# A nanobody against a STAS domain-containing protein from Luteimonas

The starting design is a 117-residue nanobody (VHH), modelled against a STAS domain-containing protein from Luteimonas. Its framework and three binding loops, CDR1 to CDR3, all meet the target.

Target sequence: MAVATLDRDLGIEASGALKTALAAHLHAPSVELDAGGVERVHTAGLQVLLAWWQARESAGRQTRWSGCSETLRSAAATLGLATALGLDGLDDTHTHNGEQPS

Starting nanobody: QVQLVESGGGLVQPGGSLRLSCAASRSTGRIYFMGWYRQAPGKERESVASHYSYGSTNYADSVKGRFTISRDNAKNTVYLQMNSLKPEDTAVYYCTTREFGYADLSWGQGTQVTVSS

Computed backbone of the complex, before any changes:
Amino acid sequence: MAVATLDRDLGIEASGALKTALAAHLHAPSVELDAGGVERVHTAGLQVLLAWWQARESAGRQTRWSGCSETLRSAAATLGLATALGLDGLDDTHTHNGEQPS
Amino acid sequence: QVQLVESGGGLVQPGGSLRLSCAASRSTGRIYFMGWYRQAPGKERESVASHYSYGSTNYADSVKGRFTISRDNAKNTVYLQMNSLKPEDTAVYYCTTREFGYADLSWGQGTQVTVSS
Repeated sequence: MAVATLDRDLGIEASGALKTALAAHLHAPSVELDAGGVERVHTAGLQVLLAWWQARESAGRQTRWSGCSETLRSAAATLGLATALGLDGLDDTHTHNGEQPS
Repeated sequence: QVQLVESGGGLVQPGGSLRLSCAASRSTGRIYFMGWYRQAPGKERESVASHYSYGSTNYADSVKGRFTISRDNAKNTVYLQMNSLKPEDTAVYYCTTREFGYADLSWGQGTQVTVSS
């Protein structure tokens, strides 16, 4: 299981660096993405992430989120990309109210 | 979790056809992505065909024009029609899916396809 930690800034200026960092993991059979530290997101950064995710998925490679900041989750939802990135099933594990024992 | 069962494999002569089926049980019925993959002995698993629910379909170059992926949403079943089979197509074929609300791929156990004289 390879772990890819996303940088704090996925802005427009960082899209090339993001593409390069993700390329290092493109062929790993299984990757965990840690995006808990992402604080800034631009559409261009999400497009790079989506292309990488789908290239891996089409090749049958497993990708999972080990963490996802509210900033990233909100940006993906606003742009309609939550399902494509597999984020629509993570709300209960990453919210303050995801588990509510009495 | 979705359980996938592949069927339709077998022994066929070169030039023959097979239709693989992949039945999904315990499914929500909301398949977002589906794919067929194969693995020959001593080789890495490779993608054969893939399909996203919004209509995007891709094939490996080695199977274009010979194989067709399809699905029956009412039956939660994915198909791979394989025509003009060659000995090089001999492999275990696996089906995979990802449903809405999940990040993980679900995999079947595989079905053997053997193309031999």

Numbering runs sequentially along each chain, not by an antibody scheme. All structures and binding effects here are model predictions, and experiments might show otherwise.

The nanobody's Phe33, Tyr52 and Arg98 surround Glu57 on a target helix, while its Tyr37 and Ser47 hydrogen-bond to nearby target backbone. Binder Tyr32 and Phe100 rest on another helical segment, at target Thr83. Further along CDR3, Asp104 and Leu105 reach the target strand carrying Gln62 and Arg64.

Every substitution is in the nanobody. Each mutant is built on the best design so far, the baseline, and its substitutions are kept only if it is predicted to do better.

## p.Ser50Asp and p.Phe100Trp

The predicted interface after p.Ser50Asp and p.Phe100Trp is far less stable, and no reliable pose emerges. In the baseline, Ser50 of CDR2 only grazes target Ser58, and Phe100 of CDR3 lies against target Thr83. Either the new charge or the larger ring could be responsible.

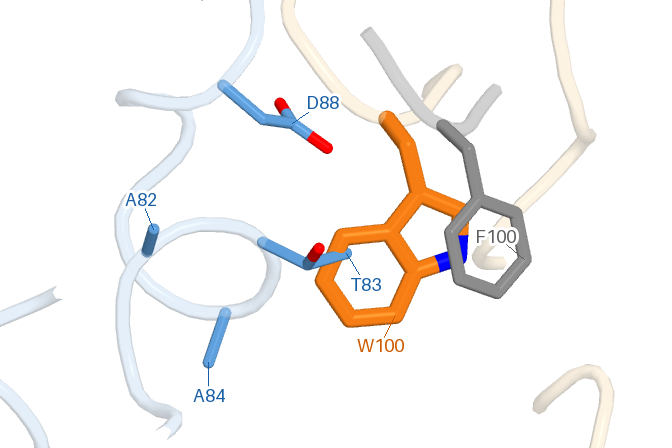
The p.Phe100Trp substitution laid onto the earlier pose near target Thr83 and Ala84, with the old side chain gray, the new one orange and target residues blue. Each close-up shows one of several predicted models, with close polar atoms joined by dashes; a bond that most other predictions lack is treated as absent in the text.

## p.Asp104Gln and p.Leu105Ile

Versus the baseline, the p.Asp104Gln and p.Leu105Ile mutant is probably a much weaker binder. Binder Asp104 hydrogen-bonds to target Gln62 and forms a salt bridge with target Arg64, while binder Leu105 covers target Gly60. Glutamine removes the charge and isoleucine branches closer to the backbone, but without a dependable pose neither can be singled out.

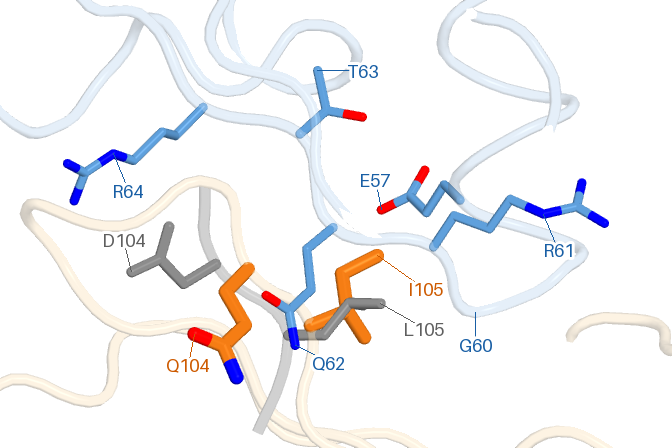
The p.Asp104Gln and p.Leu105Ile substitutions beside target Gly60, Gln62 and Arg64.

## p.Tyr102Glu and p.Asp104Tyr

Calculations indicate that p.Tyr102Glu with p.Asp104Tyr strongly favors complex formation, and this mutant becomes the baseline. Binder position 102 stays peripheral, brushing target Gly86 before and after. Tyr104 gives up the aspartate's salt bridge, instead lying against target Thr63 and Arg64 and hydrogen-bonding to the backbone of target Trp65. Binder Ala103 trades target Trp53 for Gly89, and binder Leu105 gains contact with target Glu57. The loop may be better seated, though the credit belongs to the pair.

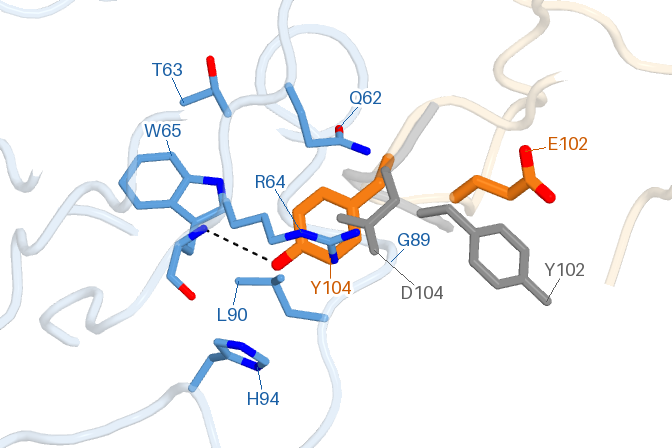
The p.Tyr102Glu and p.Asp104Tyr substitutions with target Thr63, Arg64, Trp65 and Gly89.

## p.Arg98His and p.Leu105Pro

When introduced into CDR3, p.Arg98His and p.Leu105Pro are predicted to impair binding severely, leaving the pose unresolved. Binder Arg98 ordinarily forms a salt bridge with target Glu57 and hydrogen-bonds to the backbone of target Thr83 and Ala84. Histidine is shorter and mostly uncharged. Proline, meanwhile, constrains the loop where Leu105 meets target Glu57 and Gly60.

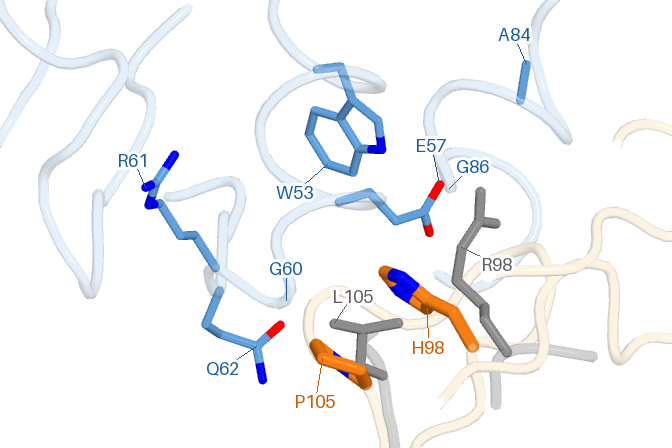
The p.Arg98His and p.Leu105Pro substitutions on the earlier pose, near target Glu57, Gly60 and Ala84.

## p.Tyr104Trp

Within the binder, p.Tyr104Trp leaves predicted affinity about the same, so tyrosine stays. Tryptophan keeps contact with target Arg64 and gains Gln62, but loses Thr63 and the hydrogen bond to the Trp65 backbone. The changes may offset each other, or that bond may contribute little.

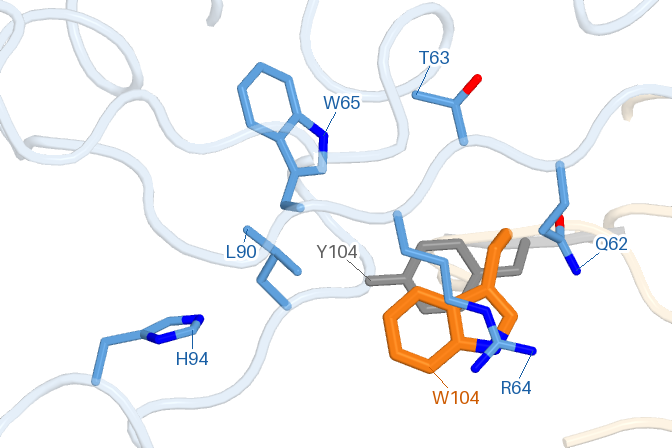
The p.Tyr104Trp substitution beside target Gln62, Thr63, Arg64 and Trp65.

## p.Phe33Arg and p.Ala103Ile

Combining p.Phe33Arg and p.Ala103Ile yields a binder expected to grip the target far less firmly, with no settled placement. Phe33 in CDR1 covers target Glu57 and Ser58, and binder Ala103 sits against target Gly89. Arginine could in principle pair with the glutamate, but it replaces a rigid ring with a flexible chain, while isoleucine may crowd CDR3.

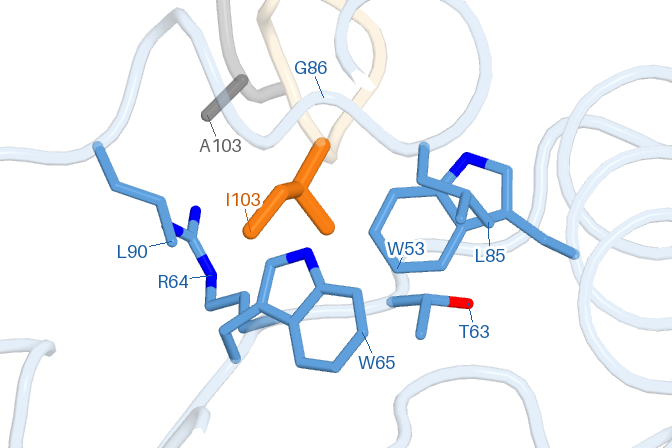
The p.Ala103Ile substitution on the earlier pose, near target Trp53, Arg64 and Trp65.

## p.Tyr32Gln and p.Phe33Lys

After p.Tyr32Gln and p.Phe33Lys, the modelled interface is much less stable and its geometry uncertain. Binder Tyr32 normally lies on target Thr83 and Ala84, and binder Phe33 on target Glu57 and Ser58. Two flexible polar side chains plausibly cover these helical surfaces less well than two rings.

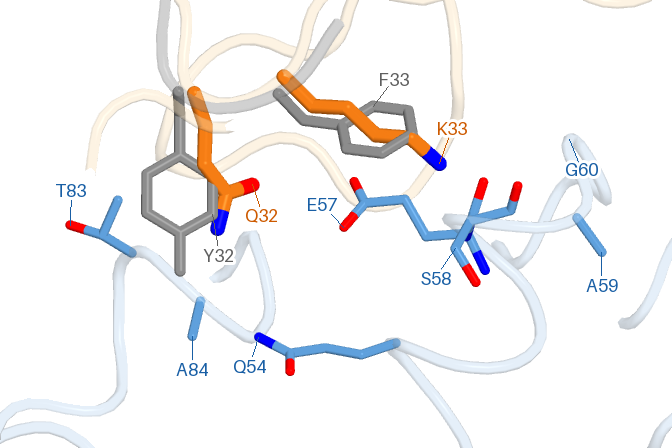
The p.Tyr32Gln and p.Phe33Lys substitutions on the earlier pose, with target Glu57, Ser58, Thr83 and Ala84.

## p.Phe33Arg and p.Tyr104Glu

Against the baseline, the p.Phe33Arg and p.Tyr104Glu mutant is probably far weaker, and the model cannot place it reliably. The new charges look complementary to target Glu57 and Arg64, respectively, yet each replaces a ring that lay against that residue. Both mutants carrying Arg33 fare poorly, so the glutamate's own effect is unknown.

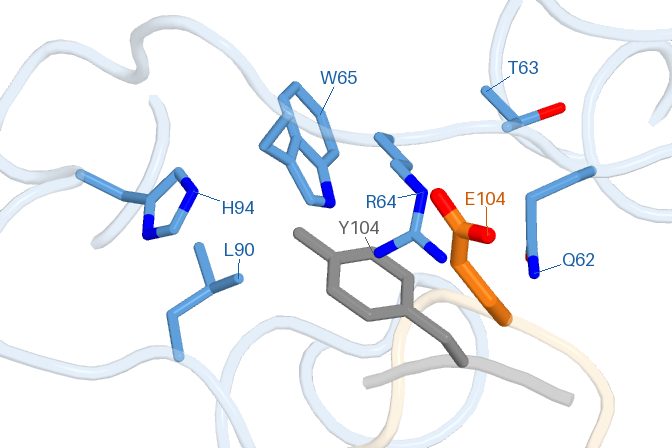
The p.Tyr104Glu substitution on the earlier pose, beside target Thr63, Arg64 and Trp65.

## p.Tyr104Val

The calculations indicate that p.Tyr104Val favors complex formation, and valine joins Glu102 in the new baseline. It rests on target Gln62, giving up tyrosine's contacts with target Thr63, Arg64 and Trp65. The contacts alone do not explain the gain. One possibility is that valine, which suits extended backbone conformations, helps CDR3 lie beside the target strand.

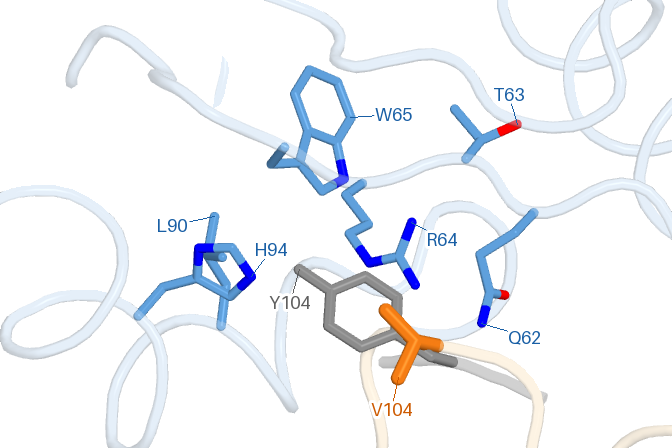
The p.Tyr104Val substitution with target Gln62, Thr63, Arg64 and Trp65.

## p.Phe100Gly and p.Ala103Arg

Introduced together, p.Phe100Gly and p.Ala103Arg greatly impair predicted binding, and no convincing pose remains. Glycine removes the ring that covers target Thr83 and may loosen CDR3. Arginine puts a long, charged chain where a methyl group met target Gly89. Either could account for the loss.

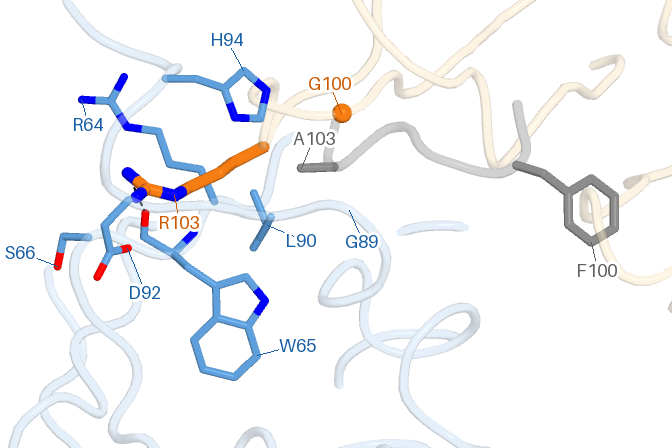
The p.Phe100Gly and p.Ala103Arg substitutions, with target Arg64, Trp65, Gly89 and Asp92.

## p.Arg98Leu

On its own, p.Arg98Leu sharply decreases the binder's computed affinity and leaves its position undefined. Leucine's side chain can supply neither the salt bridge to target Glu57 nor the hydrogen bonds to the backbone of target Thr83 and Ala84. This suggests that the arginine is an anchor, tying two helical segments of the target to CDR3.

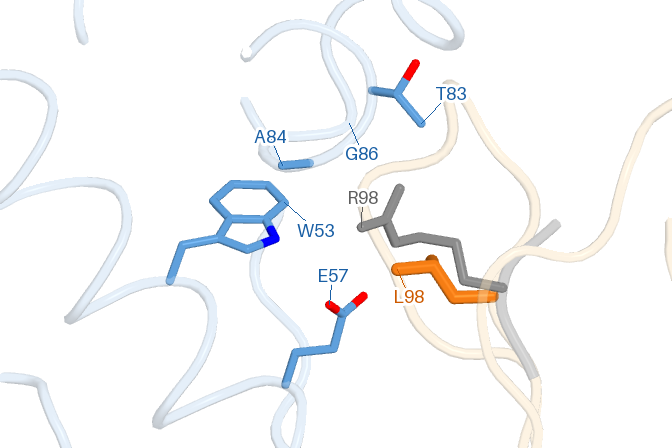
The p.Arg98Leu substitution on the earlier pose, near target Glu57, Thr83 and Ala84.

## p.Phe33Asn and p.Tyr52Leu

The pair p.Phe33Asn and p.Tyr52Leu yields a much looser predicted grip, without a trustworthy pose. Both original rings touch target Glu57, and Tyr52 of CDR2 also hydrogen-bonds to it. Asparagine offers less surface and leucine has no hydroxyl, so the glutamate's surroundings probably suffer on two sides.

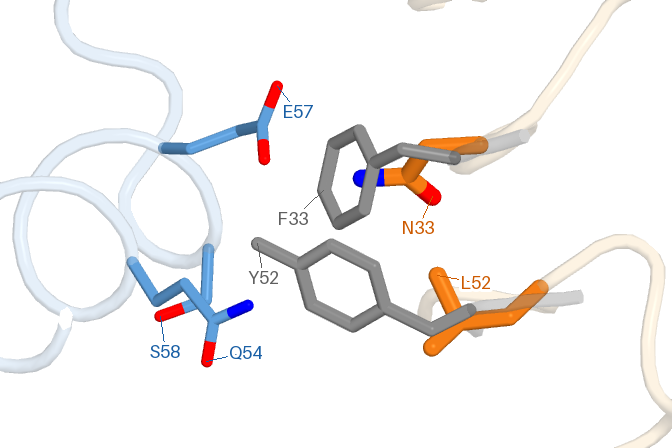
The p.Phe33Asn and p.Tyr52Leu substitutions on the earlier pose, beside target Gln54, Glu57 and Ser58.

## p.Phe33Gly and p.Ala103Leu

With p.Phe33Gly and p.Ala103Leu, the interface is predicted to be far less stable, and the docking is indeterminate. Glycine strips away the ring over target Glu57 and Ser58, while leucine enlarges the residue that faced target Gly89. A gap at one site and crowding at the other are both plausible.

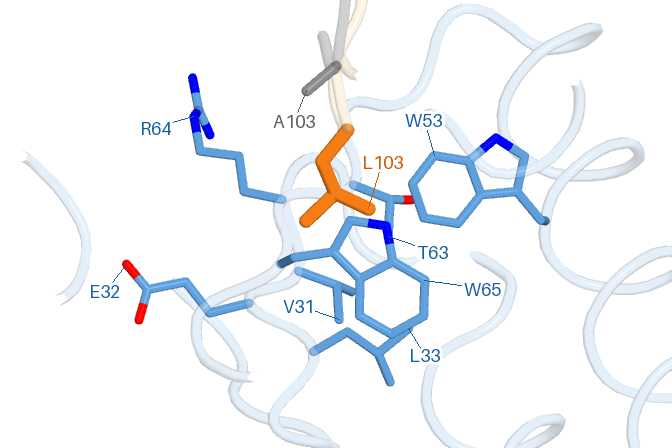
The p.Ala103Leu substitution on the earlier pose, near target Trp53, Thr63 and Trp65.

## p.Ala103Phe

Versus the baseline, the p.Ala103Phe mutant is probably a much weaker binder. The ring keeps alanine's contact with target Gly89 and adds target Arg64, Trp65 and Gly86, but binder Val104 loses its contact with target Gln62. The extra bulk may unseat the neighboring loop, so touching more of the target need not help.

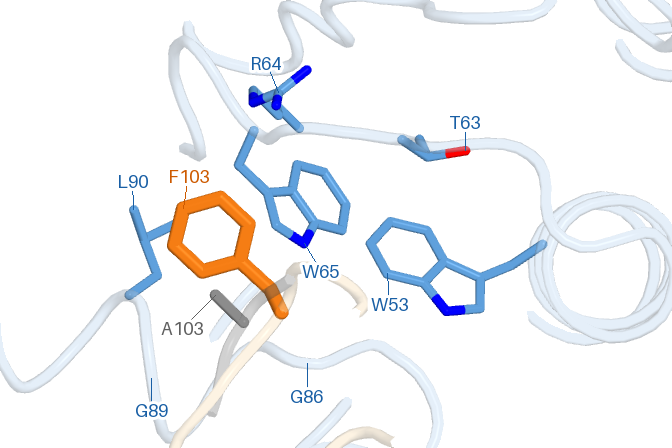
The p.Ala103Phe substitution among target Arg64, Trp65, Gly86 and Gly89.

## p.Arg98Glu and p.Ala103Tyr

By calculation, p.Arg98Glu with p.Ala103Tyr strongly disfavors complex formation, and no clear arrangement is found. The first reverses the charge facing target Glu57, probably turning attraction into repulsion. The second replaces the small residue at target Gly89 with a ring. Both echo single substitutions that fare poorly.

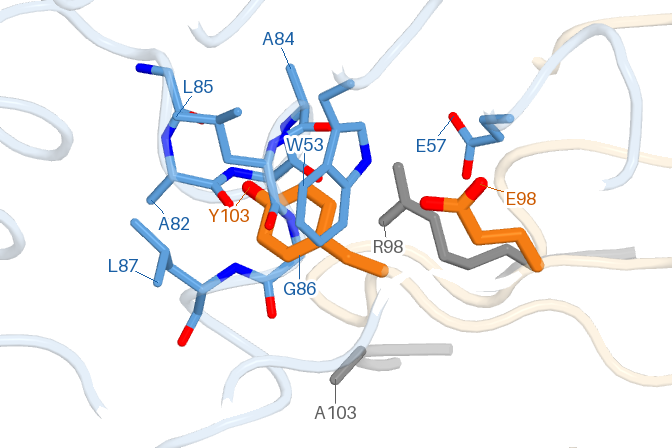
The p.Arg98Glu and p.Ala103Tyr substitutions on the earlier pose, near target Trp53, Glu57 and Ala84.

## p.Phe33Tyr

When introduced alone, p.Phe33Tyr is predicted to impair binding severely, and the pose becomes unreliable. Tyrosine adds only a hydroxyl to the ring that covers target Glu57 and Ser58. The site may lack room or a partner for that group, though no new contacts are available to confirm this. Aromatic character alone appears insufficient.

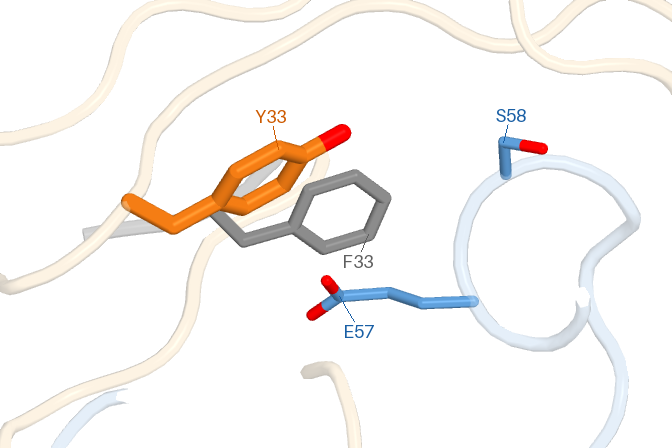
The p.Phe33Tyr substitution beside target Glu57 and Ser58.

## p.Gly101Glu and p.Ala103Phe

Within CDR3, p.Gly101Glu and p.Ala103Phe greatly decrease expected affinity, leaving no credible pose. Binder Gly101 skims target Asp88 and Gly89, so glutamate would bring like charges close and restrict the backbone. However, Phe103 is already strongly unfavorable by itself, so the glutamate's share cannot be judged.

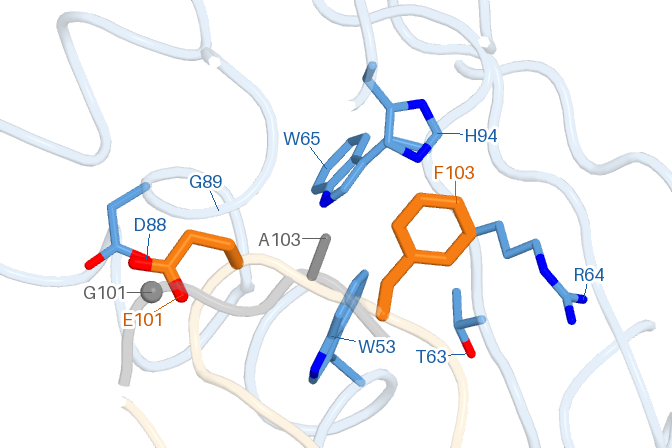
The p.Gly101Glu and p.Ala103Phe substitutions on the earlier pose, near target Trp65, Asp88 and Gly89.

## p.Tyr32Leu and p.Glu102Asn

Together, p.Tyr32Leu and p.Glu102Asn yield a binder modelled to hold the target far less firmly. Leu32 retains target Thr83 but loses Ala84, and Asn102 remains as marginal to target Gly86 and Gly89 as glutamate was. Binder Arg98 gains packing against target Glu57, yet binder Ala103 and Val104 lose target Gly89 and Gln62, respectively. CDR3 seems to shift, and either substitution could be the cause.

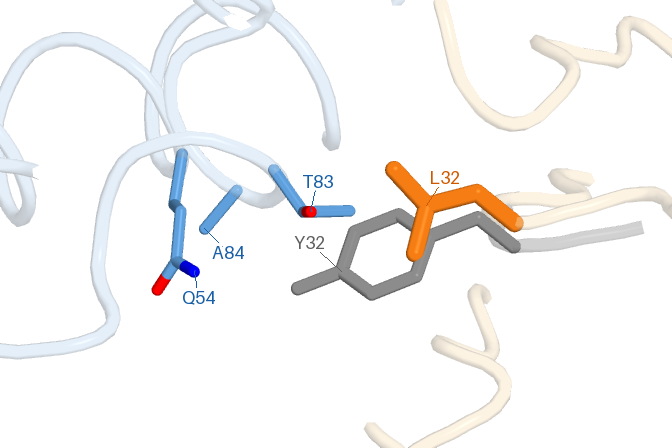
The p.Tyr32Leu substitution with target Gln54, Thr83 and Ala84.

## p.Arg98Tyr and p.Ala103Gln

The computed interface after p.Arg98Tyr and p.Ala103Gln is much less stable, with no well-defined pose. Tyrosine can donate a hydrogen bond but cannot form arginine's salt bridge with target Glu57. Glutamine adds size and polarity where alanine met target Gly89. Losing the arginine could be enough, although the effects are not separated.

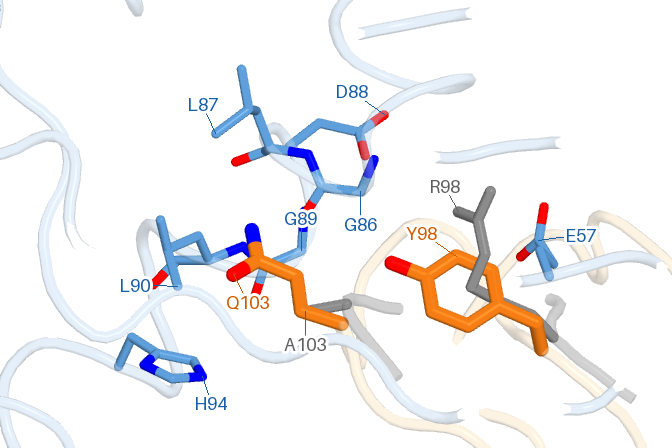
The p.Arg98Tyr and p.Ala103Gln substitutions on the earlier pose, near target Glu57, Gly86 and Gly89.

## The final design and what the target asks of a binder

The best design carries p.Tyr102Glu and p.Asp104Val, the latter reached by way of tyrosine. It is predicted to bind far better than the starting nanobody, with moderate confidence in the modelled interface.

Final nanobody: QVQLVESGGGLVQPGGSLRLSCAASRSTGRIYFMGWYRQAPGKERESVASHYSYGSTNYADSVKGRFTISRDNAKNTVYLQMNSLKPEDTAVYYCTTREFGEAVLSWGQGTQVTVSS

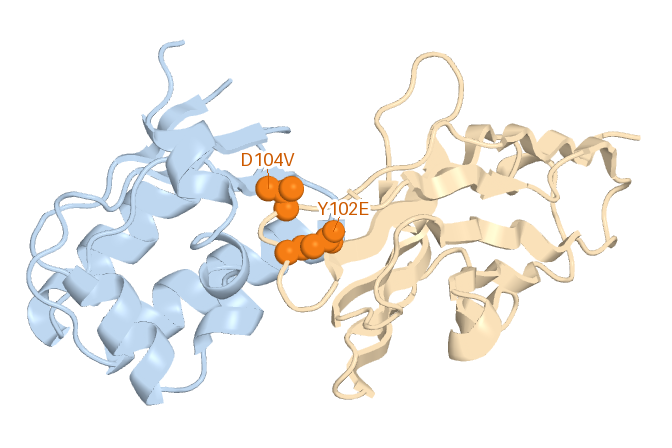
The whole final complex, with the target pale blue, the binder pale orange and side chains that differ from the start as orange spheres.

The predictions favor a binder organized around target Glu57. Binder position 98 calls for arginine, which pairs with that glutamate and reaches the backbone of target Thr83 and Ala84. Position 33 calls for phenylalanine, with even tyrosine disfavored. Binder Tyr32, Tyr52, Phe100 and Leu105 are worth retaining, though each is replaced only alongside another substitution. Framework residues Tyr37, Arg45, Ser47 and Trp107, never varied, complete the contact with the target stretch from Glu57 to Gly60.

In CDR3, the predictions favor a small residue at 103 against target Gly89 and a compact, nonpolar valine at 104 against target Gln62. Position 104 also accommodates large rings, and a salt bridge from there to target Arg64 appears dispensable. Binder Glu102 is retained, but its own contribution is unknown. The changes to avoid are removing the arginine at 98, altering the ring at 33 and adding bulk at 103.